Reading a Nanobody Interface, One Variant at a Time

The target is a GLPGLI family protein from Chitinophaga, and the binder is a nanobody.

Target sequence: MRTLYILIAVCLLGIQSLTAQQRFPSSGTITFEKTINMHAYINKRIKERPDDGMSKQFFESWRNSNPQFKRLNAKLSFAANRTLFTPMPDPGAQDFMSNSPGVYQANLIYTDLTTGLYTCQKQVYGDNMLINDTARAIQWKITSETREIAGYQCRRANAIVMDSIYVVAFYTDQIHVSGGPESFTGLPGMILGIALPHDNVTWFATNVDLTSVPATSIVPPKKGMPVTAAGMKEKIKSVWGNNGGSYIWWLLL

Starting nanobody, the first running best: QVQLQESGGGLVQAGGSLRLSCAASGSTSNILATGWYRQAPGKEREFVATILRDGITNYADSVKGRFTISRDNAKNTVYLQMNSLKPEDTAVYYCAVLTYDRRRGGQLDDYWGQGTQVTVSS

Structure prediction before any mutation:
């Protein structure tokens, strides 16, 4: 009788310790793999250009000589309820298609999840812009669907952004930071997966390293012409006009 | 803007050879692809060959094995070597380039040469 009570008490203390530690993963580094279905991306570009001039031959020749999937890495560092999303270089890309906004953007994104403010350093065809604004308010619809990503149990949530871009997210409450890749935030846990199912691109975590990161290393970028998100949208529209709605929304994402 | 000057056309007997040249001037750093097209009287213009900036080539089935597209970057010139010519190769041959206009958000534009006549006699 006494031995059973001692064993039960030891188990209860162990259970409390495990529960308390689940509240602490709030710092670390996540590696994301961005995957683009290049052949589907190219097929969409062909359809958006019904004129059968040189552009169709260019896109068909490129598609027929290049791999279906392109994969790019990025890092998300987080500490003190702040995140820094850092794109990794694409060391092999010199062609026009690899530098398309729908394929690659070197977005360096700092987000303060306590204030909801972000700073993004973005390069738009050789021009550096520094966006300071409130993070996009995403209206997530959380579902009951789950899947495992990088060893974490994740829950699916859906949204539409910019009135037409369908977003599927997978987030884990095992990491108590409402961050994610690029500018995707606002779920009750860390986003480990994003899919844009109509736009041929995904981001999935491939590694989660919970080794603590110094909060002093998570700081906003400082280079570029200061703008708001609305100011950048107006500048893009005023300079580039009607030359493809798909370019504009990729740059605003 | 890109300006194109074709040369090398003319009259040739069946089984002979010609080399067409397309010299580009102007904003040539924005060229993504150069191609050759041809139009026979009463027919629609048809694709012949293309070469992309990265060296990828493509050919119409009717000319594979007989025609070769190549580029000399130092001269900004693209060539079409036409061997084993047939009377059905008789056409006006046009050089065309696909360009990228960064100022217009990546707009793709075509520029076309004036054309050069190739006549293959039987």
């Amino acid at each position: 009788m006494r031995t059973l009570y001692i064993l039960i008490a030891v188990c209860l203390l162990g259970i409390q310790s495990l529960t308390a530690q689940q509240r602490f993963p709030s710092s670390g580094t996540i590696t994301f793999e961005k995957t683009i279905n290049m052949h589907a991306y190219i097929n969409k570009r062909i359809k958006e250009r019904p004129d059968d001039g040189m552009s169709k031959q260019f896109f068909e020749s490129w598609r027929n000589s290049n791999p279906q999937f392109k994969r790019l890495n990025a890092k998300l560092s987080f500490a003190a309820n702040r995140t820094l999303f850092t794109p990794m270089p694409d060391p092999g890309a010199q062609d026009f298609m690899s530098n398309s906004p729908g394929v690659y953007q070197a977005n360096l994104i700092y987000t303060d999840l306590t204030t909801g403010l972000y700073t993004c350093q973005k390069q738009v065809y050789g021009d550096n812009m520094l966006i300071n604004d409130t993070a996009r308010a995403i209206q997530w619809k959380i579902t009951s669907e789950t899947r495992e990503i990088a060893g974490y149990q994740c829950r699916r949530a859906n949204a539409i952004v910019m009135d037409s871009i369908y977003v599927v997210a997978f987030y884990t409450d095992q990491i108590h930071v409402s961050g994610g890749p690029e500018s995707f935030t606002g779920l009750p846990g860390m986003i480990l997966g994003i899919a844009l199912p109509h736009d041929n691109v995904t981001w999935f975590a491939t590694n989660v390293d919970l080794t603590s990161v110094p909060a002093t290393s998570i700081v906003p970028p400082k280079k570029g012409m200061p703008v708001t998100a609305a100011g950048m949208k107006e500048k893009i529209k005023s300079v580039w006009g009607n030359n493809g709605g798909s370019y504009i929304w990729w740059l605003l994402l | 803007q890109v300006q194109l000057q074709e040369s090398g056309g003319g009259l040739v007997q069946a089984g002979g050879s010609l080399r067409l040249s397309c010299a580009a001037s102007g904003s040539t750093s924005n060229i993504l692809a150069t191609g050759w097209y041809r139009q026979a009287p009463g027919k629609e213009r048809e694709f012949v060959a293309t070469i992309l900036r990265d060296g990828i080539t493509n050919y119409a089935d009717s000319v594979k094995g007989r025609f070769t597209i190549s580029r000399d970057n130092a001269k900004n010139t693209v060539y079409l070597q036409m061997n084993s010519l047939k009377p059905e190769d008789t056409a006006v041959y046009y050089c065309a380039v696909l360009t990228y206009d960064r100022r217009r958000g990546g707009q793709l534009d075509d520029y076309w040469g004036q054309g050069t006549q190739v006549t293959v006699s039987s």

Every structure and every effect on binding described here was worked out by computation, not measured in an experiment; residues are numbered sequentially along each chain.

Q: What happens when L32E, in CDR1, is combined with R102Y, in CDR3?

A: The variant is predicted to diminish binding, so the running best stays as it was. Before the change, the binder's Leu32 lies against the target's Phe58 and Phe96, while Arg102 only grazes the target's Tyr125. The model gives no reliable placement for either new side chain, so the contacts cannot explain the result. One possible reason is that Glu32 brings a negative charge to a spot facing two nonpolar aromatic rings, but the two mutations are not separated.

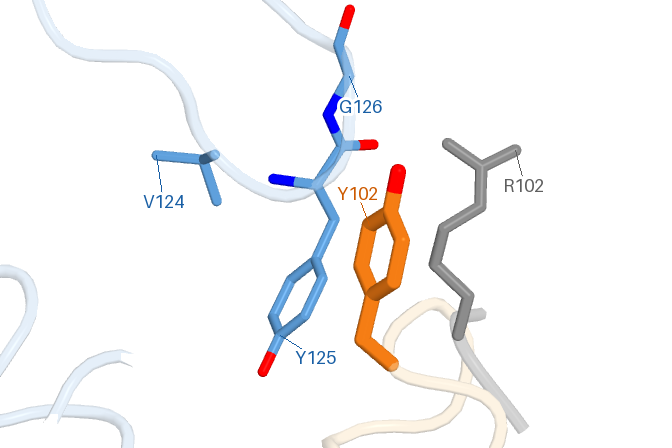
Close-up of R102Y near the target's Val124, Tyr125 and Gly126, with the old side chain in gray, the new one in orange and the target's residues in blue. Each close-up shows one of several predicted models, with close polar atoms joined by dashes; the text follows the consensus of the predictions, so the two can differ.

Q: How does the design respond to A33F in CDR1 together with R103F in CDR3?

A: This pair is predicted to boost binding, and both mutations are carried forward. Ala33 makes only slight contact with the target's Met54 and Phe58, whereas Phe33 rests firmly against Met54, Gln57 and Phe58. A likely reason is size: phenylalanine offers far more nonpolar surface than alanine. Phe103 finds no steady partner on the target, much as Arg103 before it only brushes Val239. The whole binder also shifts its pose, so the gain cannot be pinned on one side chain.

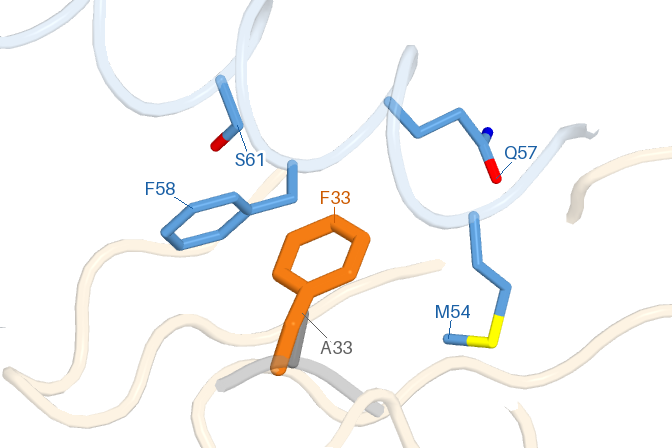
Close-up of A33F with the target's Met54, Gln57, Phe58 and Ser61.

Q: Two more CDR3 positions change next, through Y100M and G106Y. What do they do?

A: Binding is predicted to get a large boost, and the pair joins the running best. Met100 keeps the contact that Tyr100 has with the target's Phe96 and adds Met97. At position 106, glycine barely meets the target's Tyr125, but Tyr106 lies against Ser100, Pro101 and Trp240, and its backbone hydrogen-bonds to Arg45. Nearby, the binder's Phe103 now rests on Val239, Arg104 hydrogen-bonds to Asn243, and the side chain of Gln107 hydrogen-bonds to the backbone of Gly244. Glycine has no side chain to offer, so the new aromatic surface at 106 probably contributes, though the variant does not isolate it from Y100M.

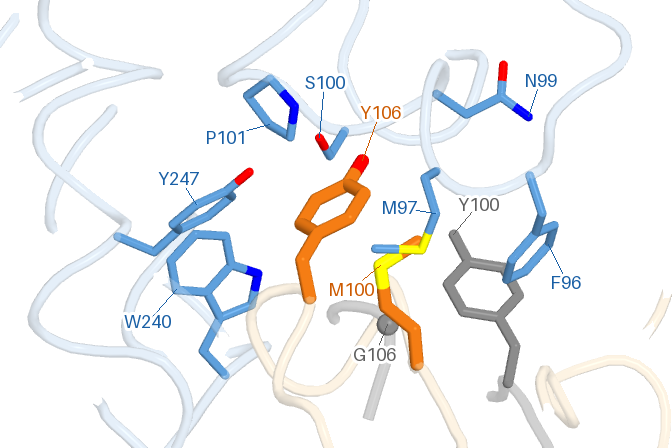
Close-up of G106Y and Y100M with the target's Phe96, Met97, Asn99, Ser100, Pro101, Trp240 and Tyr247.

Q: Does the running best tolerate N30Y in CDR1 with N58V in CDR2?

A: The variant is predicted to diminish binding greatly, and neither mutation is kept. Asn58 hydrogen-bonds to the target's Ser61; Val58 still touches that serine but has lost the bond, as its side chain cannot form one. That loss may explain part of the drop. Tyr30 has no steady contact, where Asn30 had only a glancing one with Phe96, and the binder's Leu52 lets go of Phe58.

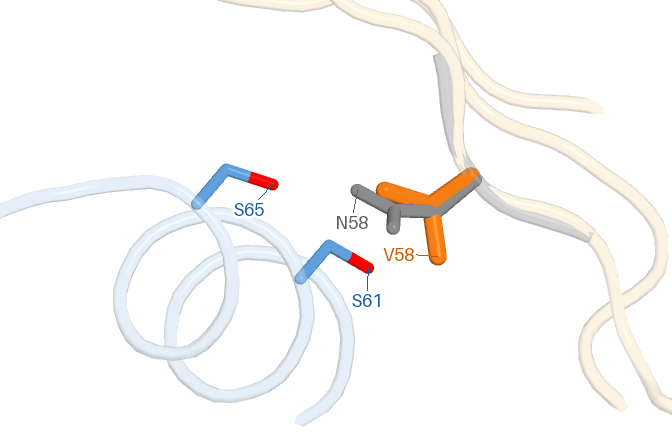
Close-up of N58V with the target's Ser61 and Ser65, the old binder being laid onto the new pose.

Q: What if two neighbors in CDR3 change together, through Y106N and Q107R?

A: A large loss follows: the pair is predicted to diminish binding, and the running best stands. Asn106 hydrogen-bonds to the target's Ser100, but Tyr106's contacts with Pro101 and Trp240 disappear, as does its backbone bond to Arg45. Arg107 only skims Asn243 and lacks glutamine's bond to the backbone of Gly244. Phe103 also leaves Val239, and Arg104 loses its bond to Asn243. Asparagine is smaller than tyrosine and has no aromatic ring, which may be why one new hydrogen bond does not compensate.

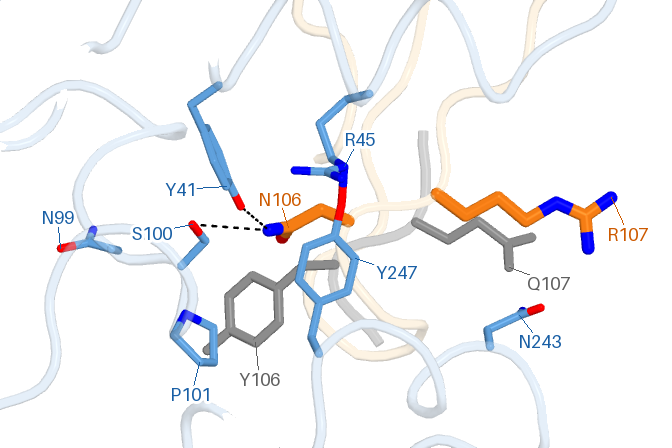
Close-up of Y106N and Q107R with the target's Tyr41, Arg45, Asn99, Ser100, Pro101, Asn243 and Tyr247.

Q: How does binding change with F103S and Y106V, both in CDR3?

A: This variant is predicted to diminish binding by a wide margin and is set aside. In the running best, Phe103 lies against the target's Tyr125 and Val239, and Tyr106 covers Ser100, Pro101 and Trp240. Neither replacement is placed reliably, so there are no new contacts to compare. Both are smaller than the aromatic residues they replace, and lost surface is a reasonable guess at the cause.

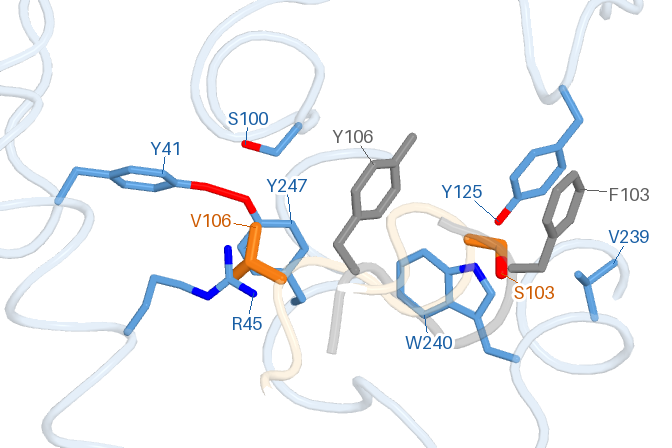
Close-up of Y106V and F103S with the target's Tyr41, Arg45, Ser100, Tyr125, Val239, Trp240 and Tyr247, the variant being laid onto the earlier design's pose.

Q: What about larger replacements at the same two positions, F103Y and Y106M?

A: Together they are predicted to diminish binding, and the running best is unchanged. Tyr103 keeps the target's Tyr125 but loses Val239. Met106 reaches Tyr41, Arg45 and Ser100, yet gives up Pro101, Trp240 and the backbone bond to Arg45. Around them, the binder's Arg102 gains Phe96 and Ser100 and Leu108 gains Ile46, while Met100 loses Phe96, Arg102 loses its backbone bond to Tyr125, and Arg104 loses its bond to Asn243. Methionine is nonpolar but not aromatic, so it may be a poor stand-in for tyrosine beside Trp240.

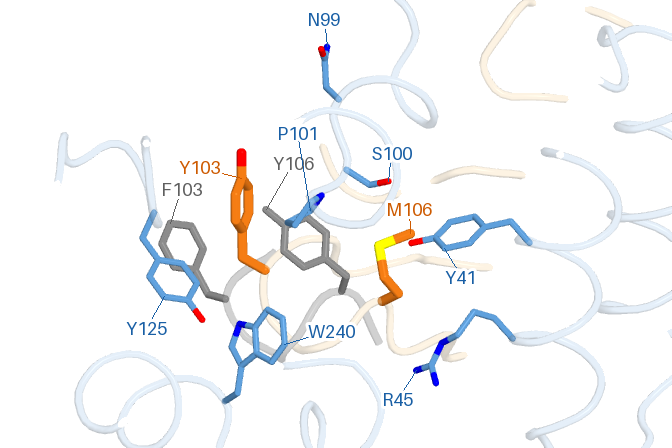
Close-up of Y106M and F103Y with the target's Tyr41, Arg45, Asn99, Ser100, Pro101, Tyr125 and Trp240.

Q: F33A in CDR1 and F103R in CDR3 restore the starting residues at both positions. What is the effect now?

A: The reversal is predicted to diminish binding strongly, so both phenylalanines stay. Ala33 barely meets the target's Met54 and Phe58 and no longer reaches Gln57. Arg103 still lies against Tyr125 and gains a backbone hydrogen bond to Trp240, but Val239 is lost. Leu98 picks up Ser55, while Leu32 loses Met97, Arg102 its backbone bond to Tyr125, and Arg104 its bond to Asn243. The small size of alanine is a plausible part of the cause, but the variant cannot divide the loss between its two mutations.

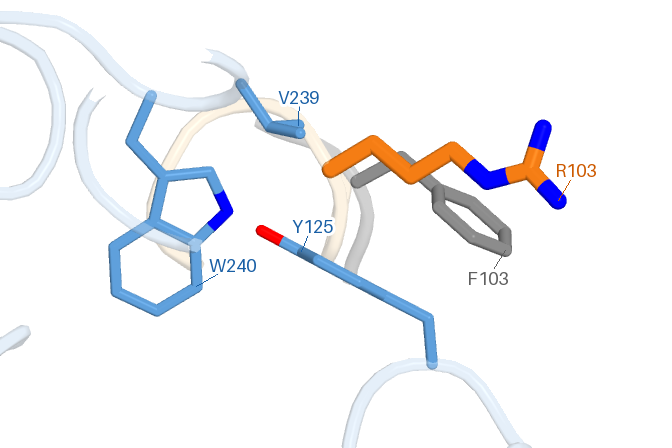
Close-up of F103R with the target's Tyr125, Val239 and Trp240.

Q: What do F33N in CDR1, D54S and N58E in CDR2, and L98I in CDR3 do as a group?

A: As a group they are predicted to diminish binding heavily, and none is adopted. Asn33 keeps the target's Phe58 but loses Met54 and Gln57. Position 54 has no steady contact before or after. Glu58 retains the hydrogen bond to Ser61, and Ile98 keeps Phe58 while adding Met54. The binder's Leu52 loses Trp62. The clearest direct loss is at position 33, where a polar side chain replaces an aromatic one, but blame cannot be assigned with four mutations made at once.

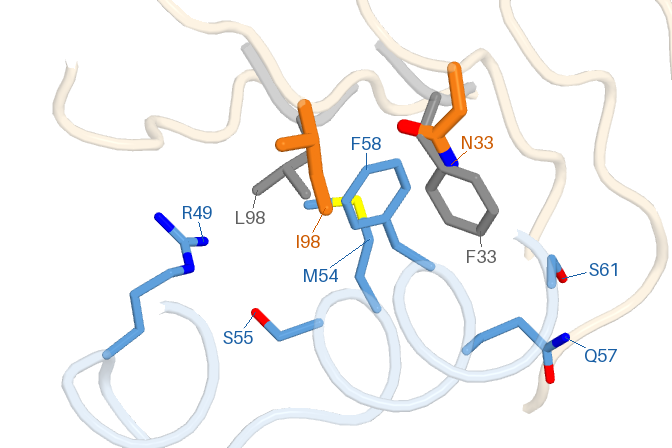
Close-up of L98I and F33N with the target's Arg49, Met54, Ser55, Gln57, Phe58 and Ser61.

Q: R53A, in CDR2, is paired with G105S, in CDR3. Where does that lead?

A: It leads to a large predicted drop: the variant is expected to diminish binding, and the running best holds. Ser105 actually gains contacts, resting against the target's Trp240 and Gly244 and hydrogen-bonding through its side chain to the backbone of Asn243. Elsewhere, Ala53 no longer reaches Phe96, as Arg53 does, probably because it is much shorter. Arg104 loses its bond to Asn243, and Gln107 loses both Asn243 and the backbone of Gly244. New contacts at one position can thus accompany losses around it.

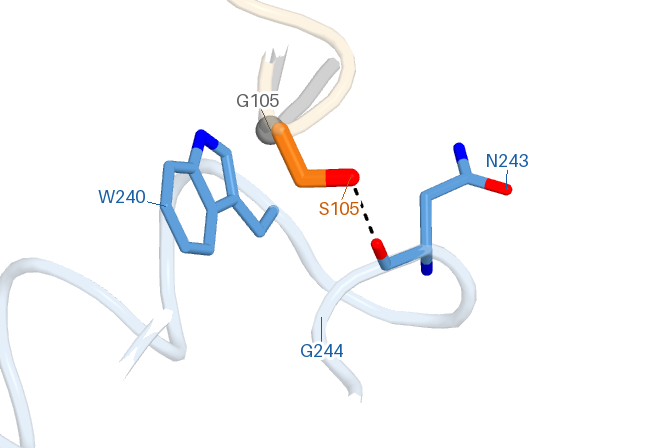
Close-up of G105S with the target's Trp240, Asn243 and Gly244.

Q: Can the binder accept S29H, N30D and L32E in CDR1 along with M100A in CDR3?

A: This variant is predicted to diminish binding by a large amount, and it is dropped. Glu32 still touches the target's Phe58 and Phe96 and even hydrogen-bonds to the backbone of Phe96, but it loses Met97. Ala100 also loses Met97, keeping only Phe96. His29 and Asp30 have no steady contact, where their predecessors merely grazed Phe96. Arg53 leaves Phe96, Asn58 loses its bond to Ser61, and Phe103 leaves Val239. A charged side chain among nonpolar neighbors at position 32 may be part of the problem.

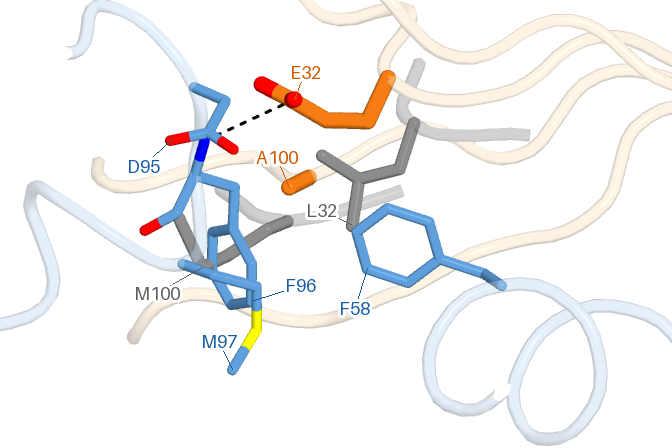
Close-up of L32E and M100A with the target's Phe58, Asp95, Phe96 and Met97.

Q: What follows from V97S and R104F, both in CDR3?

A: Binding is again predicted to diminish greatly, leaving the running best in place. Position 97 makes the same faint contact with the target's Met54 either way. Phe104 stays against Asn243 and adds Trp240, but Arg104's hydrogen bond to Asn243 is gone, as a phenylalanine side chain cannot make one; this may matter. Arg102 gains Phe96 and Gly105 gains a backbone bond to Arg45, while Leu32 loses Met97, Leu52 loses Phe58, and Arg102 loses its backbone bond to Tyr125.

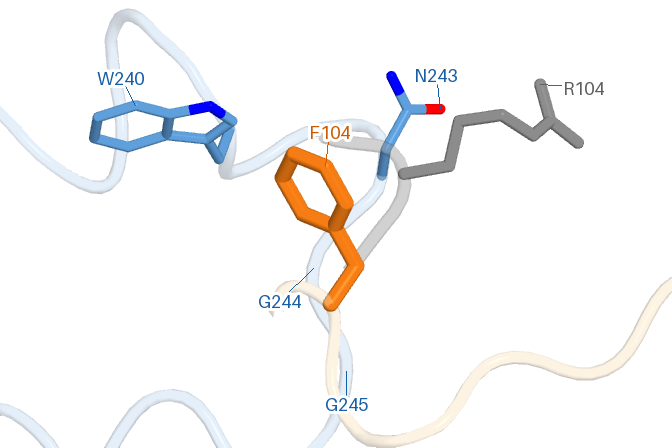
Close-up of R104F with the target's Trp240, Asn243, Gly244 and Gly245, the old binder being laid onto the new pose.

Q: Four mutations arrive together: L32F in CDR1, D54S and I56V in CDR2, and Q107R in CDR3. What is their joint effect?

A: The set is predicted to boost binding, and all four enter the running best. Phe32 meets the same target residues as Leu32: Phe58, Phe96 and Met97. Position 54 remains without steady contact, and Val56 stays against Ser65 as Ile56 did. Arg107 exchanges glutamine's bond to the backbone of Gly244 for one to Asn243, and Asp110 now touches Asp52. These modest changes do not fully explain the gain. An aromatic ring at 32, among nonpolar and aromatic neighbors, may help, but no mutation is isolated.

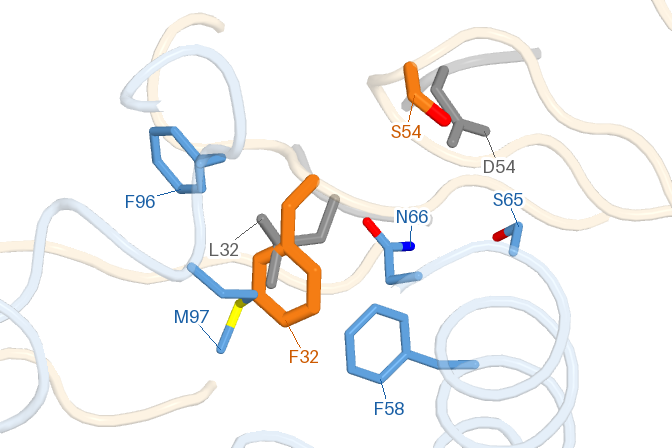
Close-up of L32F and D54S with the target's Phe58, Ser65, Asn66, Phe96 and Met97.

Q: How does the running best fare with L52D in CDR2 and D110T in CDR3?

A: The pair is predicted to diminish binding and is not carried forward. Leu52 lies against the target's Phe58, Ser61 and Trp62; the binder's new Asp52 has no steady contact, plausibly because a charged side chain suits that largely nonpolar patch poorly. Thr110 hydrogen-bonds to the target's Arg49 and Asp52, but Asp110's salt bridge with Arg49 is lost. Tyr37 also loses its bond to Gln57, Val56 leaves Ser65, and Trp112 leaves Met54.

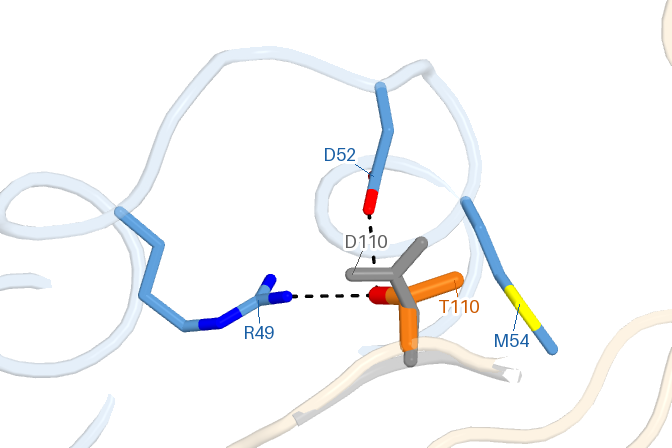
Close-up of D110T with the target's Arg49, Asp52 and Met54.

The best design overall is the one that carries A33F, R103F, Y100M, G106Y, L32F, D54S, I56V and Q107R: QVQLQESGGGLVQAGGSLRLSCAASGSTSNIFFTGWYRQAPGKEREFVATILRSGVTNYADSVKGRFTISRDNAKNTVYLQMNSLKPEDTAVYYCAVLTMDRFRGYRLDDYWGQGTQVTVSS

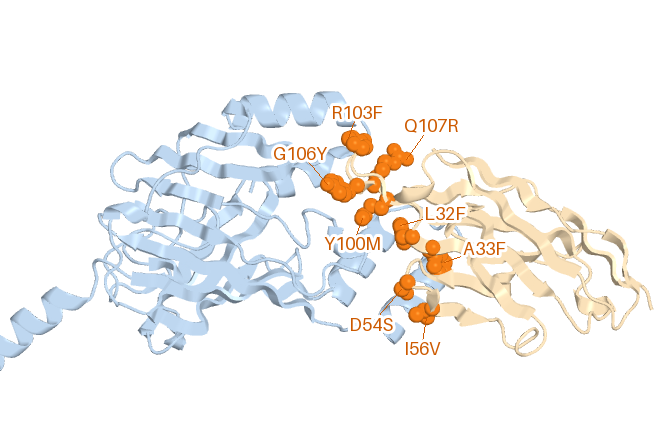
The whole final complex, with the target in pale blue, the binder in pale orange, and the side chains that differ from the start shown as orange spheres.

What does this target want from a binder? The predictions favor nonpolar side chains, often aromatic, over its patch of Met54, Phe58, Trp62, Phe96 and Met97. Phenylalanine at 32 and 33, leucine at 52 and methionine at 100 fill that role. Glutamate at 32, asparagine or alanine at 33, aspartate at 52 and alanine at 100 all appear in losing variants, though always with other mutations.

Across the other half of the site, the predictions favor Tyr106 beside Ser100, Pro101 and Trp240; asparagine, valine and methionine there all accompany losses. Phe103 is favored beside Tyr125 and Val239, with serine, tyrosine and arginine faring worse in combination.

Polar side chains appear useful where they have a specific partner: Asn58 with Ser61, Arg104 with Asn243, and Asp110 with Arg49. Arg53, which lies against Phe96, also looks worth keeping. Arginine at 107 appears in both a losing and a winning variant, so its value seems to depend on its surroundings. What the predictions advise against is placing charge on the nonpolar patch, shrinking the large side chains that cover it, or judging a mutation only by the contacts it gains.